# Changing a nanobody against a Bacillales sigma factor

The target was a sigma factor from Bacillales, or possibly one domain of it: MNIKLGLVARAKAGDSDAFQMLIHQEKANLYKMAFVYTRNEDDALEVFQETVYKALISISTLKDDQYVTTWLTRVLINTSVQHRGSGLSFRGLV

The starting nanobody, numbered sequentially along its chain: QVQLVETGGGLVQPGGSLRLSCTASGFTDTIEAMTWYRQAPGKQRELVAVITTANNLTNYTDSVRGRFTISRDNTKNMVYLQMNSLKPEDTAVYYCNVNRSSSWGQGTQVTVSS

A model of the two together, with the target as the first chain:
């Protein structure tokens, strides 16, 4: 049984520790991808944090748990594209 | 009109506890998440904690994980932050928010000092 698949099911049911474990497993890949898009360490961290926030809100809508990594990657890419001047940035809040 | 009111801040010694409260009103959209942020002098505002309304899923920034607990009252559009084992680096103005909106309250000052 895939441990990641079990974490997704638990997170969808409201298990915050399972969600944290899932994000921890994906962190290196997601952060690396955020850096590819932003080319700046601080911006990459912000994009990663925004991705985690969006995933937290919407993980219950993920139809097929097997695609969680692809789904997270898509959320991150969309977030990276929207980062510039969008108002999604923590650093843009004044 | 949107209003956010933070309360519960104060001066506390290291290792102490505080409980922050926030009342949110005037929102017309479905509330999906409620959050706490903090801003230390000379620093950018940073996310501290988030809680979702659908299933109360929570997440925390690493520096407060295990010490702070976000919670909410479904019936009153209130969000709370229980802060335990406070450290001087937690000193900041704390702000709540709803749906990461552009609306902000005045915040509540938390000062951790011996």
């Amino acid at each position: 049984m895939n441990i990641k698949l079990g974490l997704v099911a638990r997170a969808k049911a409201g298990d915050s520790d399972a969600f944290q474990m899932l994000i921890h497993q994906e962190k290196a890949n997601l952060y690396k991808m955020a850096f590819v898009y932003t080319r700046n360490e601080d911006d990459a961290l912000e994009v990663f944090q925004e991705t985690v926030y969006k995933a937290l809100i919407s993980i219950s809508t993920l139809k097929d748990d097997q695609y969680v990594t692809t789904w997270l990657t898509r959320v991150l890419i969309n977030t990276s594209v929207q980062h510039r001047g969008s108002g999604l940035s923590f650093r843009g809040l004044v | 009109q949107v209003q956010l009111v933070e309360t519960g801040g104060g001066l506390v010694q290291p290792g102490g506890s505080l409980r922050l409260s926030c009342t949110a009103s005037g929102f017309t959209d479905t509330i999906e998440a409620m959050t706490w942020y903090r801003q230390a002098p000379g620093k950018q505002r940073e996310l501290v904690a988030v809680i979702t309304t659908a299933n109360n899923l929570t997440n925390y920034t690493d520096s407060v994980r295990g010490r702070f607990t976000i919670s909410r009252d479904n019936t009153k559009n209130m969000v709370y932050l229980q802060m335990n084992s406070l450290k001087p680096e937690d000193t900041a103005v704390y702000y709540c928010n709803v749906n990461r909106s552009s609306s902000w309250g005045q915040g509540t000052q938390v000062t951790v000092s011996s």

Every structure and binding effect described here was predicted by computation, and none was measured.

## Leu57→Phe

Binder Leu57, in CDR2, lay against target Gly14, Asp15, Ser16, Phe19 and Leu56. Under Leu57→Phe, predicted binding was far worse. The mutant could not be placed reliably on the target, perhaps because a rigid ring fitted poorly where the smaller, branched leucine had sat. The starting design remained the parent sequence, the best design so far and the basis for the next mutant.

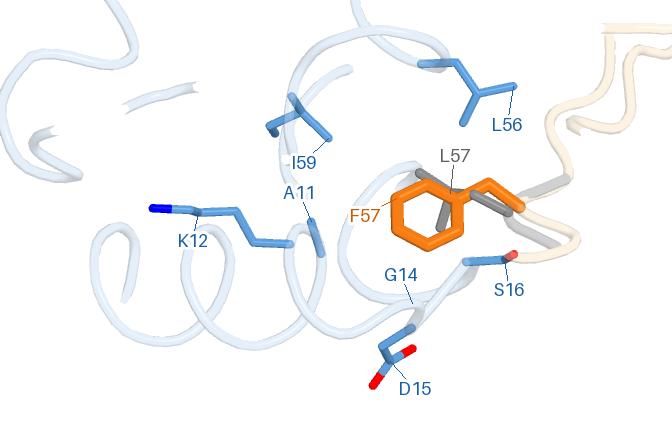
Leu57→Phe near target Gly14, Asp15, Ser16 and Leu56, with the old side chain gray, the new one orange and target residues blue. Only one of the repeated predictions is pictured each time, with dashes for its possible hydrogen bonds; the text follows the consensus of the predictions, so the two can differ.

## Ile31→Thr/Glu32→Lys/Ala54→Arg

In the binder, CDR1 Glu32 rested on target Ile57, while Ile31 and CDR2 Ala54 made no lasting contact. Relative to the parent sequence, these changes left the predicted association about the same. Arg54 gained a hydrogen bond to target Ser60, Lys32 only grazed target Ile57, and Thr31 stayed clear. These positions may have been too peripheral to matter, or gain and loss may have cancelled. The changes were not kept.

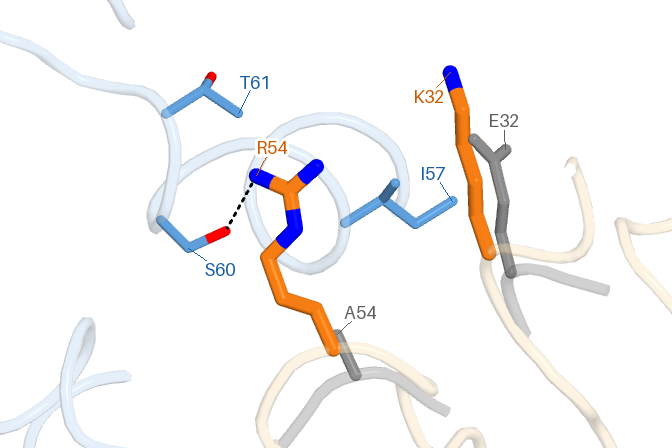
Glu32→Lys and Ala54→Arg beside target Ile57, Ser60 and Thr61.

## Val50→Trp

Binder Val50, in CDR2, sat against target Tyr53 and Leu56. Grafting Val50→Trp onto the parent sequence greatly loosened its predicted grip. No dependable complex emerged, suggesting that this hydrophobic patch had too little room for an indole ring. Valine stayed.

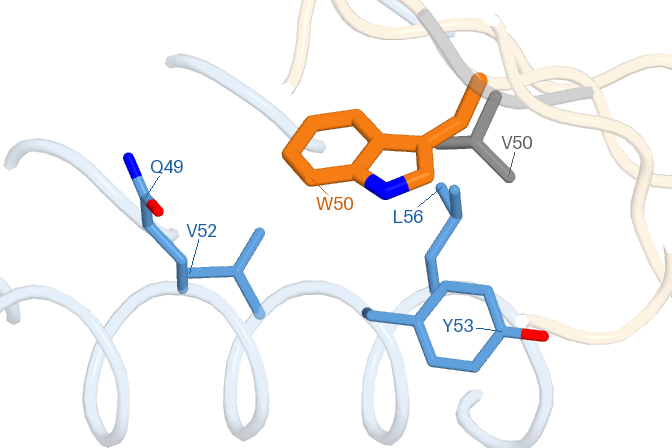
Val50→Trp with target Gln49, Val52, Tyr53 and Leu56.

## Arg100→Lys

Binder Arg100, in CDR3, formed a salt bridge with target Glu50 and leaned on target Tyr53. With Arg100→Lys applied, binding was predicted to be enhanced. Lysine kept both interactions, as its positive tip and aliphatic stem would allow, so the contacts did not explain the gain. This mutant became the parent sequence.

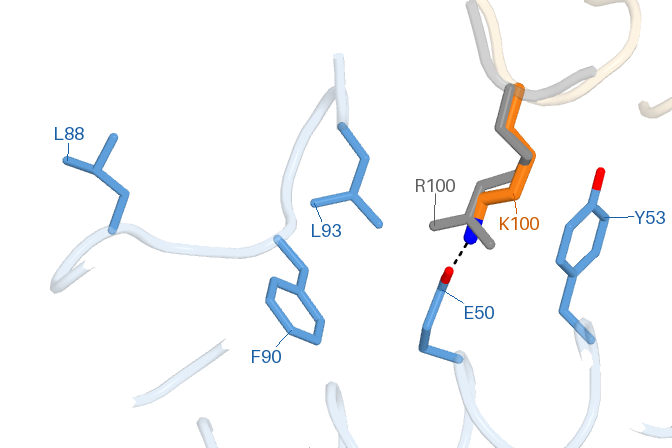
Arg100→Lys beside target Glu50 and Tyr53.

## Asn56→Ala/Thr58→Tyr/Lys100→Arg

In the binder's CDR2, Asn56 skimmed target Gly14 and Ser16, and Thr58 hydrogen-bonded to that serine through both backbone and side chain. Binder Lys100 held target Glu50 and Tyr53. The triple mutation boosted predicted affinity and became the parent sequence.

The binder shifted, setting Tyr58 against target Phe19, Gln20, Ile23 and Val52, and Ala56 against target Leu56. Arg100 kept the lysine's contacts. The backbones of binder Leu57 and Asn59 now hydrogen-bonded to target Ser16 and Gln20, respectively, and framework Leu47 reached target Gln49. Binder Asn55 let go of target Lys12 and Gly14, and Leu57 also left that glycine. Covering a largely hydrophobic helical surface with a ring plausibly helped, although no change was isolated.

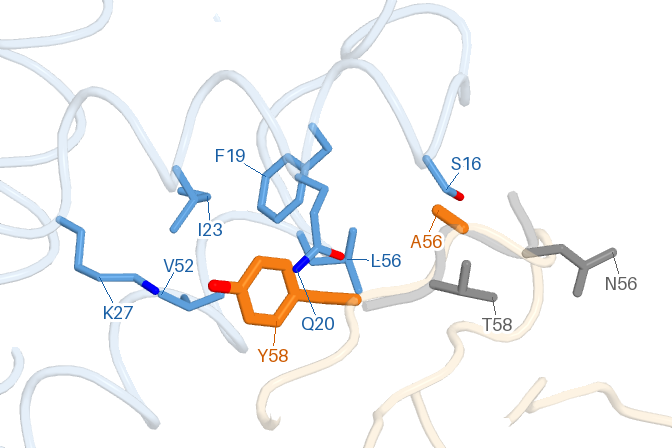
Thr58→Tyr and Asn56→Ala among target Phe19, Gln20, Ile23, Val52 and Leu56, with the old binder laid onto the new pose.

## Tyr58→Trp/Asn59→Asp/Arg100→Lys

Binder Tyr58 covered the patch around target Phe19, Asn59 bonded to target Gln20, and Arg100 paired with target Glu50. The binder with these changes was predicted to fall far short of the parent sequence, which was retained. In a shifted pose, Trp58 merely brushed target Ser16 and Gln20, and Asp59 lost the hydrogen bond. Lys100 kept the salt bridge and had helped earlier, so the CDR2 changes were the likelier cause.

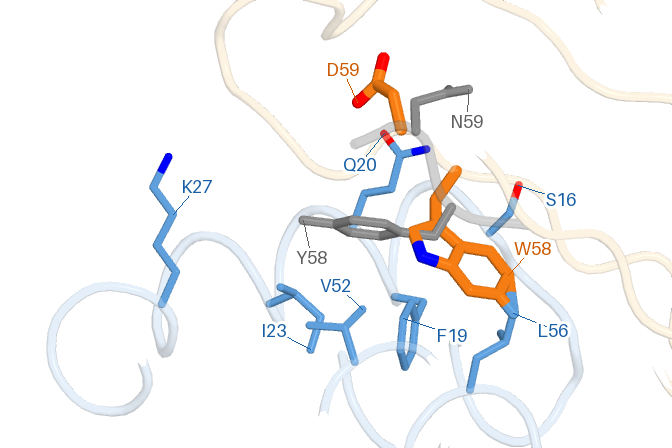
Tyr58→Trp and Asn59→Asp near target Ser16, Phe19, Gln20 and Ile23.

## Ala33→Ile

Binder Ala33, in CDR1, rested on target Tyr53. Under Ala33→Ile, modelled binding was much worse, with no trustworthy placement. The space beside the target's ring probably suited a methyl group better than a branched side chain. Alanine stayed.

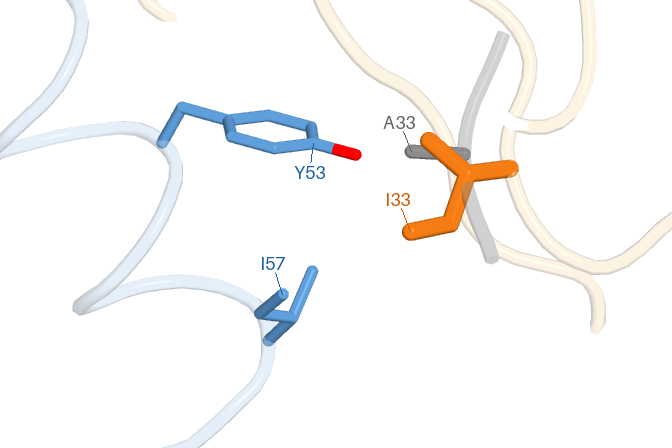
Ala33→Ile beside target Tyr53 and Ile57.

## Thr35→Lys/Thr52→Arg

Binder Thr35, in CDR1, lightly touched target Tyr53, and Thr52, in CDR2, lay on target Leu56. Relative to the parent sequence, the pair sharply weakened the predicted association and was discarded. Lys35 pressed on target Tyr53 and Arg52 on target Leu56 and Ile57, but the binder moved. Its Ala56 left target Leu56, its Tyr58 left target Phe19, and its Leu57 lost the bond to target Ser16. The long side chains may have levered CDR2 out of place.

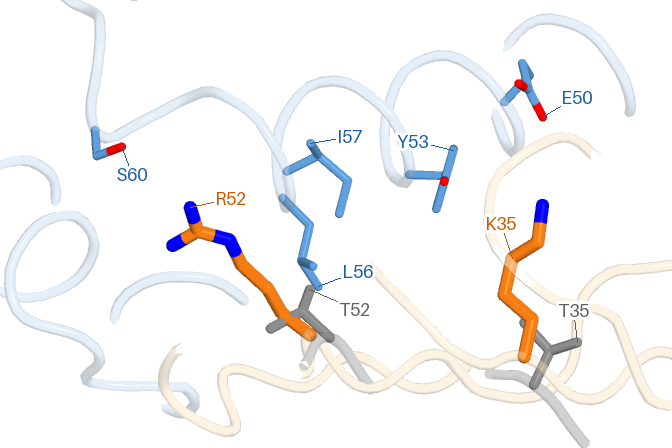
Thr52→Arg and Thr35→Lys near target Tyr53, Leu56 and Ile57.

## Val50→Ser/Tyr58→Phe

Binder Val50 met target Tyr53 and Leu56, and Tyr58 covered the target's Phe19 patch. Grafting both changes onto the parent sequence severely loosened its computed grip, and neither was kept. No reliable pose was found. Serine would offer less hydrophobic surface and phenylalanine would lack the hydroxyl, but their effects could not be separated.

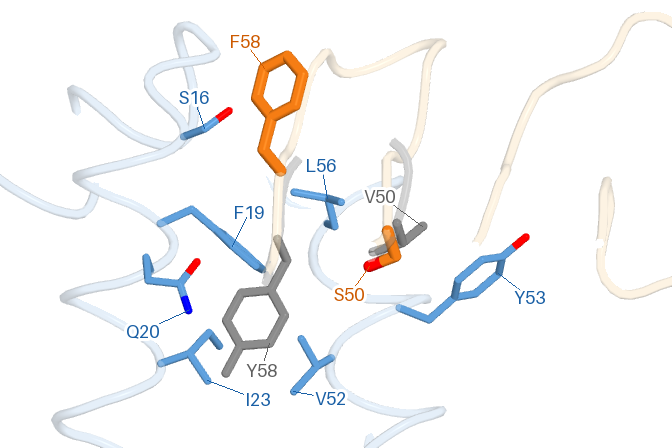
Tyr58→Phe and Val50→Ser laid onto the earlier pose, near target Phe19, Ile23, Tyr53 and Leu56.

## Asn59→Ser/Asn99→Ile

Binder Asn59 bonded through its backbone to target Gln20, while CDR3 Asn99 grazed target Tyr53. With both changes applied, predicted binding was greatly reduced, and the parent sequence stood. The mutant's placement was uncertain. Serine could in principle make the same backbone bond, so the earlier contacts offered no clear explanation.

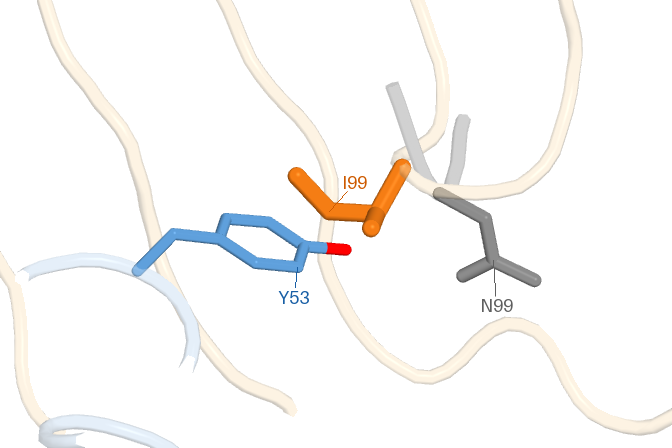
Asn99→Ile laid onto the earlier pose beside target Tyr53.

## Thr52→Lys/Leu57→Phe/Asn99→Asp

Binder Thr52 touched target Leu56, Leu57 lay against and bonded to target Ser16, and Asn99 skimmed target Tyr53. This mutation badly compromised predicted affinity and was dropped. As the pose moved, Lys52 bonded to the backbone of target Ile57 and Asp99 stayed marginal. Phe57 still touched target Ser16 but lost the hydrogen bond. The binder's Ala56 packing and Asn59 backbone bond also disappeared, suggesting that one new bond could not offset an unseated CDR2.

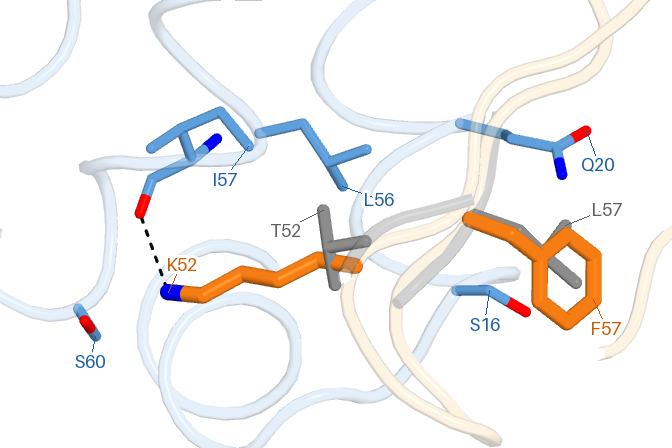
Leu57→Phe and Thr52→Lys near target Ser16, Leu56 and Ile57.

## Thr52→Arg/Tyr58→Ser

Binder Thr52 rested on target Leu56, and Tyr58 spanned target Phe19, Gln20, Ile23 and Val52. The binder with these changes was predicted to underperform the parent sequence, which was kept. In a shifted pose, Arg52 lay along target Leu56 and Ile57 and bonded to the latter's backbone, while Ser58 made backbone bonds to target Ser16 and Gln20. These apparently could not replace the ring's packing and the contacts lost at binder Ala56, Leu57 and Asn59.

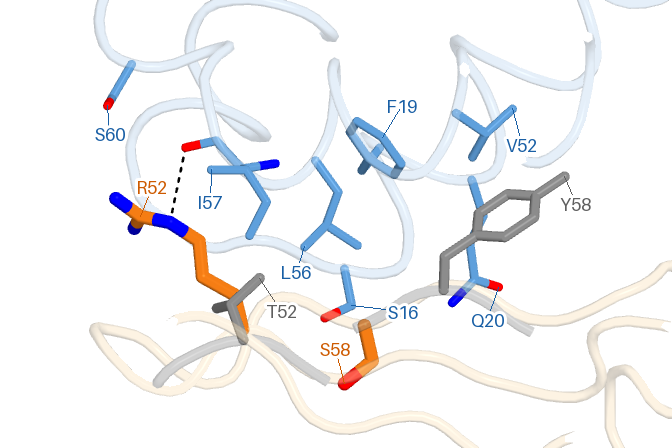
Tyr58→Ser and Thr52→Arg near target Ser16, Gln20, Leu56 and Ile57.

## Thr35→Asn/Asn59→Arg

Binder Thr35 just reached target Tyr53, and the Asn59 backbone bonded to target Gln20. Under these changes, predicted binding was far worse, and no convincing complex formed. A long, charged arginine may have disturbed the neighboring Tyr58 of the binder, though Asn35 could also have been responsible. Both were discarded.

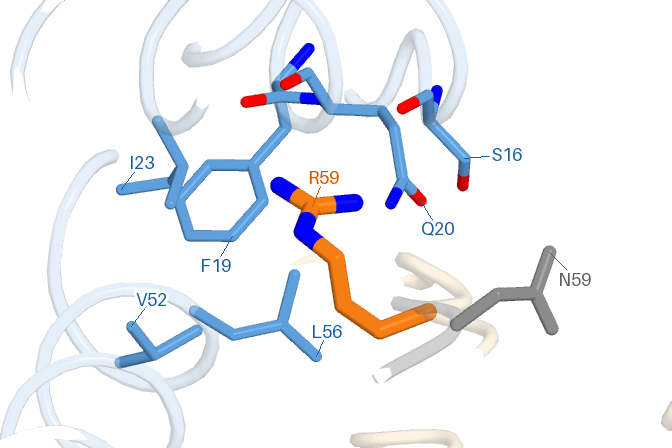
Asn59→Arg laid onto the earlier pose near target Phe19, Gln20 and Ile23.

## Leu57→Phe/Arg100→Leu

Binder Leu57 held target Ser16, and Arg100 engaged target Glu50 and Tyr53. Relative to the parent sequence, this pair greatly weakened the modelled association and was set aside. No pose was dependable. Leucine could not form the salt bridge, but Phe57 alone had already been very damaging, so the cost of losing the charge remained unknown.

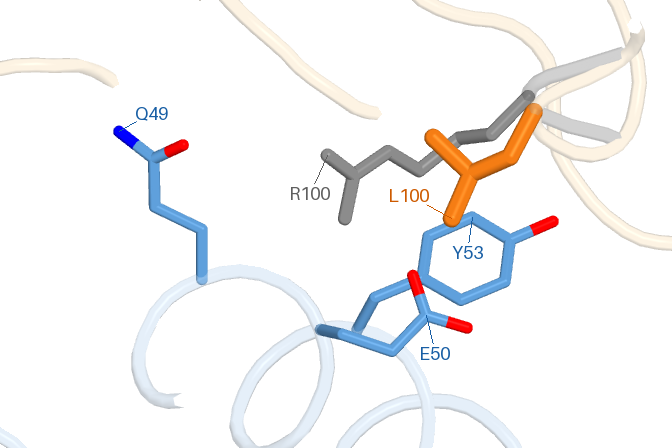
Arg100→Leu laid onto the earlier pose beside target Glu50 and Tyr53.

## Tyr58→Thr/Asn99→Asp

Binder Tyr58 occupied the target's Phe19 patch, and Asn99 brushed target Tyr53. Grafting these changes onto the parent sequence loosened its predicted grip, so they were not kept. The binder slid back toward its starting contacts, with Thr58 bonding to target Ser16 and Asn55 to the backbone of target Lys12. Binder Ala33, Leu47 and Ala56 lost their previous partners. Since Asp99 remained marginal, the missing ring was the likelier cause.

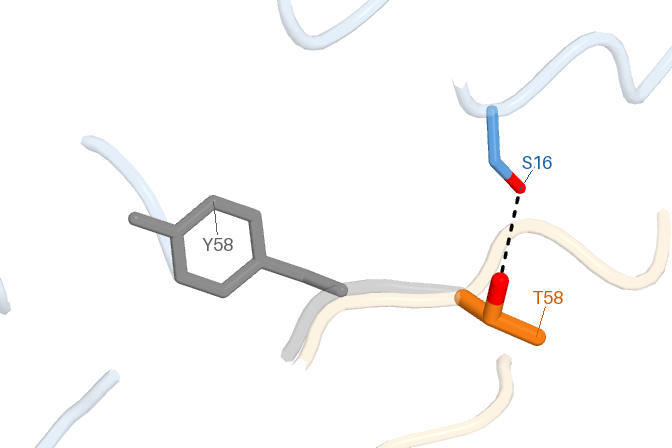
Tyr58→Thr beside target Ser16, with the old binder laid onto the new pose.

## Asn55→Gln/Ser102→Asp

Binder Asn55, in CDR2, grazed target Ser16, and Ser102, in CDR3, had no consistent partner. With both changes applied, predicted binding was enhanced, and this mutant became the parent sequence. Gln55 still only grazed the serine, while Asp102 came just within reach of Arg91 in a target loop. Charge attraction may have helped, but contacts this faint did not establish a cause.

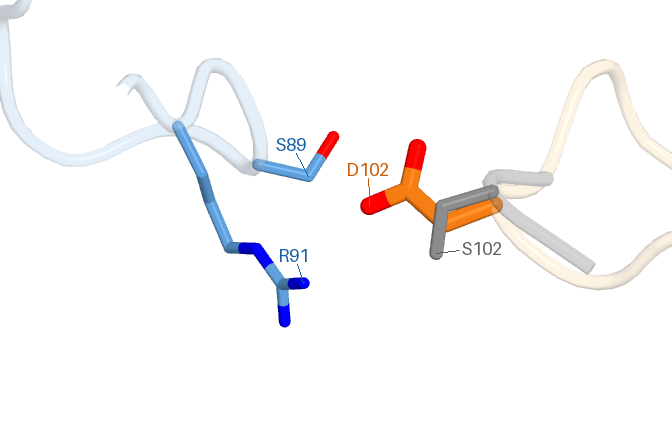
Ser102→Asp near target Ser89 and Arg91.

## Ala33→Met/Asn59→His

Binder Ala33 sat on target Tyr53, and Asn59 made its backbone bond to target Gln20. The double mutation severely compromised predicted affinity and was dropped. It could not be positioned reliably. Methionine may have crowded the target's tyrosine, as isoleucine seemed to, although His59 could have contributed.

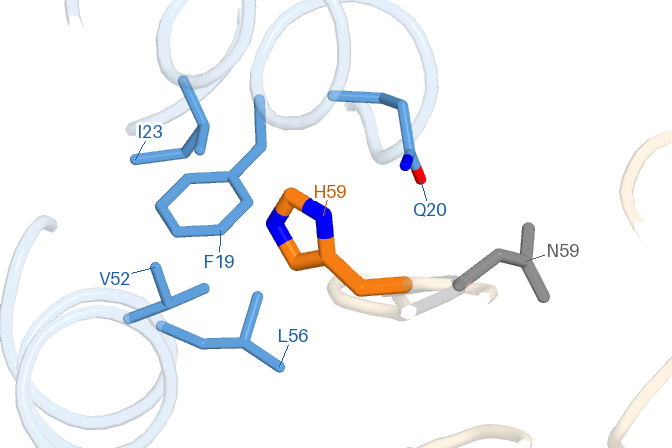
Asn59→His laid onto the earlier pose near target Phe19, Gln20 and Ile23.

## Glu32→Asp/Ala56→Ser

Binder Glu32 only skimmed target Ile57, and Ala56 rested on target Leu56. The binder with these changes was predicted to trail the parent sequence badly, and neither was kept. Asp32 settled on target Ile57, but Ser56 left the leucine and merely brushed target Ser16. In the shifted pose, binder Tyr58 lost target Phe19 and Ile23, and binder Leu57 lost its backbone bond. A polar hydroxyl may have suited the hydrophobic contact poorly.

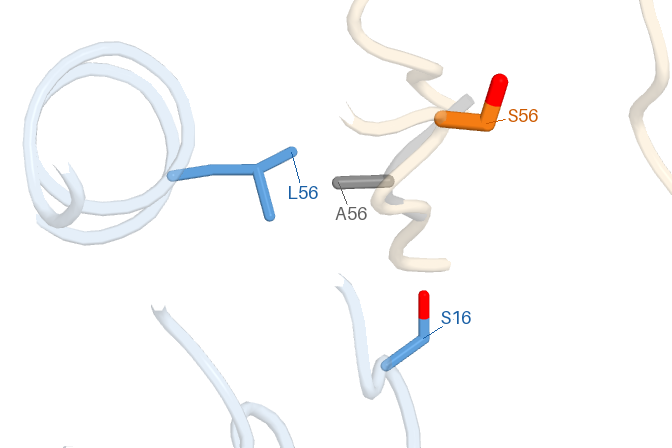
Ala56→Ser near target Ser16 and Leu56.

## What the predictions favor against this target

The best design carried Asn55→Gln/Asn56→Ala/Thr58→Tyr/Ser102→Asp, with Arg100 restored. It had a confidently modelled interface and was predicted to bind far better than the starting nanobody.

Its sequence: QVQLVETGGGLVQPGGSLRLSCTASGFTDTIEAMTWYRQAPGKQRELVAVITTAQALYNYTDSVRGRFTISRDNTKNMVYLQMNSLKPEDTAVYYCNVNRSDSWGQGTQVTVSS

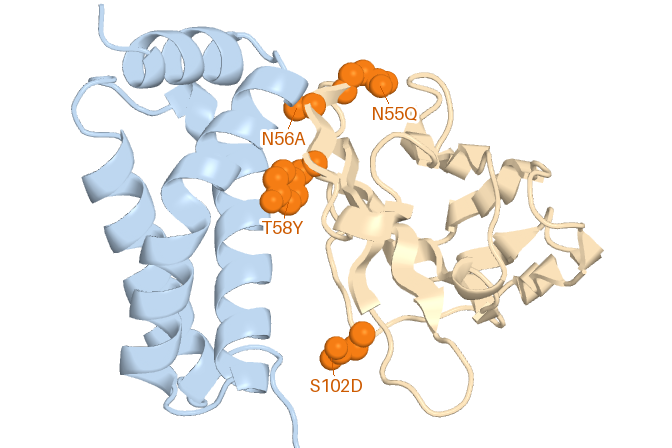
The final complex, with the target pale blue, the binder pale orange and side chains that differ from the start as orange spheres.

The predictions favored an interface built around CDR2, with binder Tyr58 covering target Phe19, Gln20, Ile23 and Val52. Compact side chains at binder Ala33, Val50, Thr52 and Ala56 suited the surface formed by target Tyr53 and Leu56. Backbone bonds from binder Leu57 and Asn59 to target Ser16 and Gln20 accompanied this packing.

A positive residue at binder position 100, arginine or lysine, complemented target Glu50. The framework also took part, although it was never varied: binder Asp62 paired with target Lys27, Leu47 touched target Gln49, and Tyr60 lay against target Gln49 and Val52 while bonding to the target backbone. An acid at binder position 102 was a tentative extra.

The clearest things to avoid were Ile33, Trp50 and Phe57 in the binder, each damaging on its own. Long basic residues at binder position 52, serine at 56, and replacements for Tyr58 or Asn59 were also disfavored, though only in combination with other changes. New contacts generally did not pay when they came at the expense of CDR2's fit against the target's helices.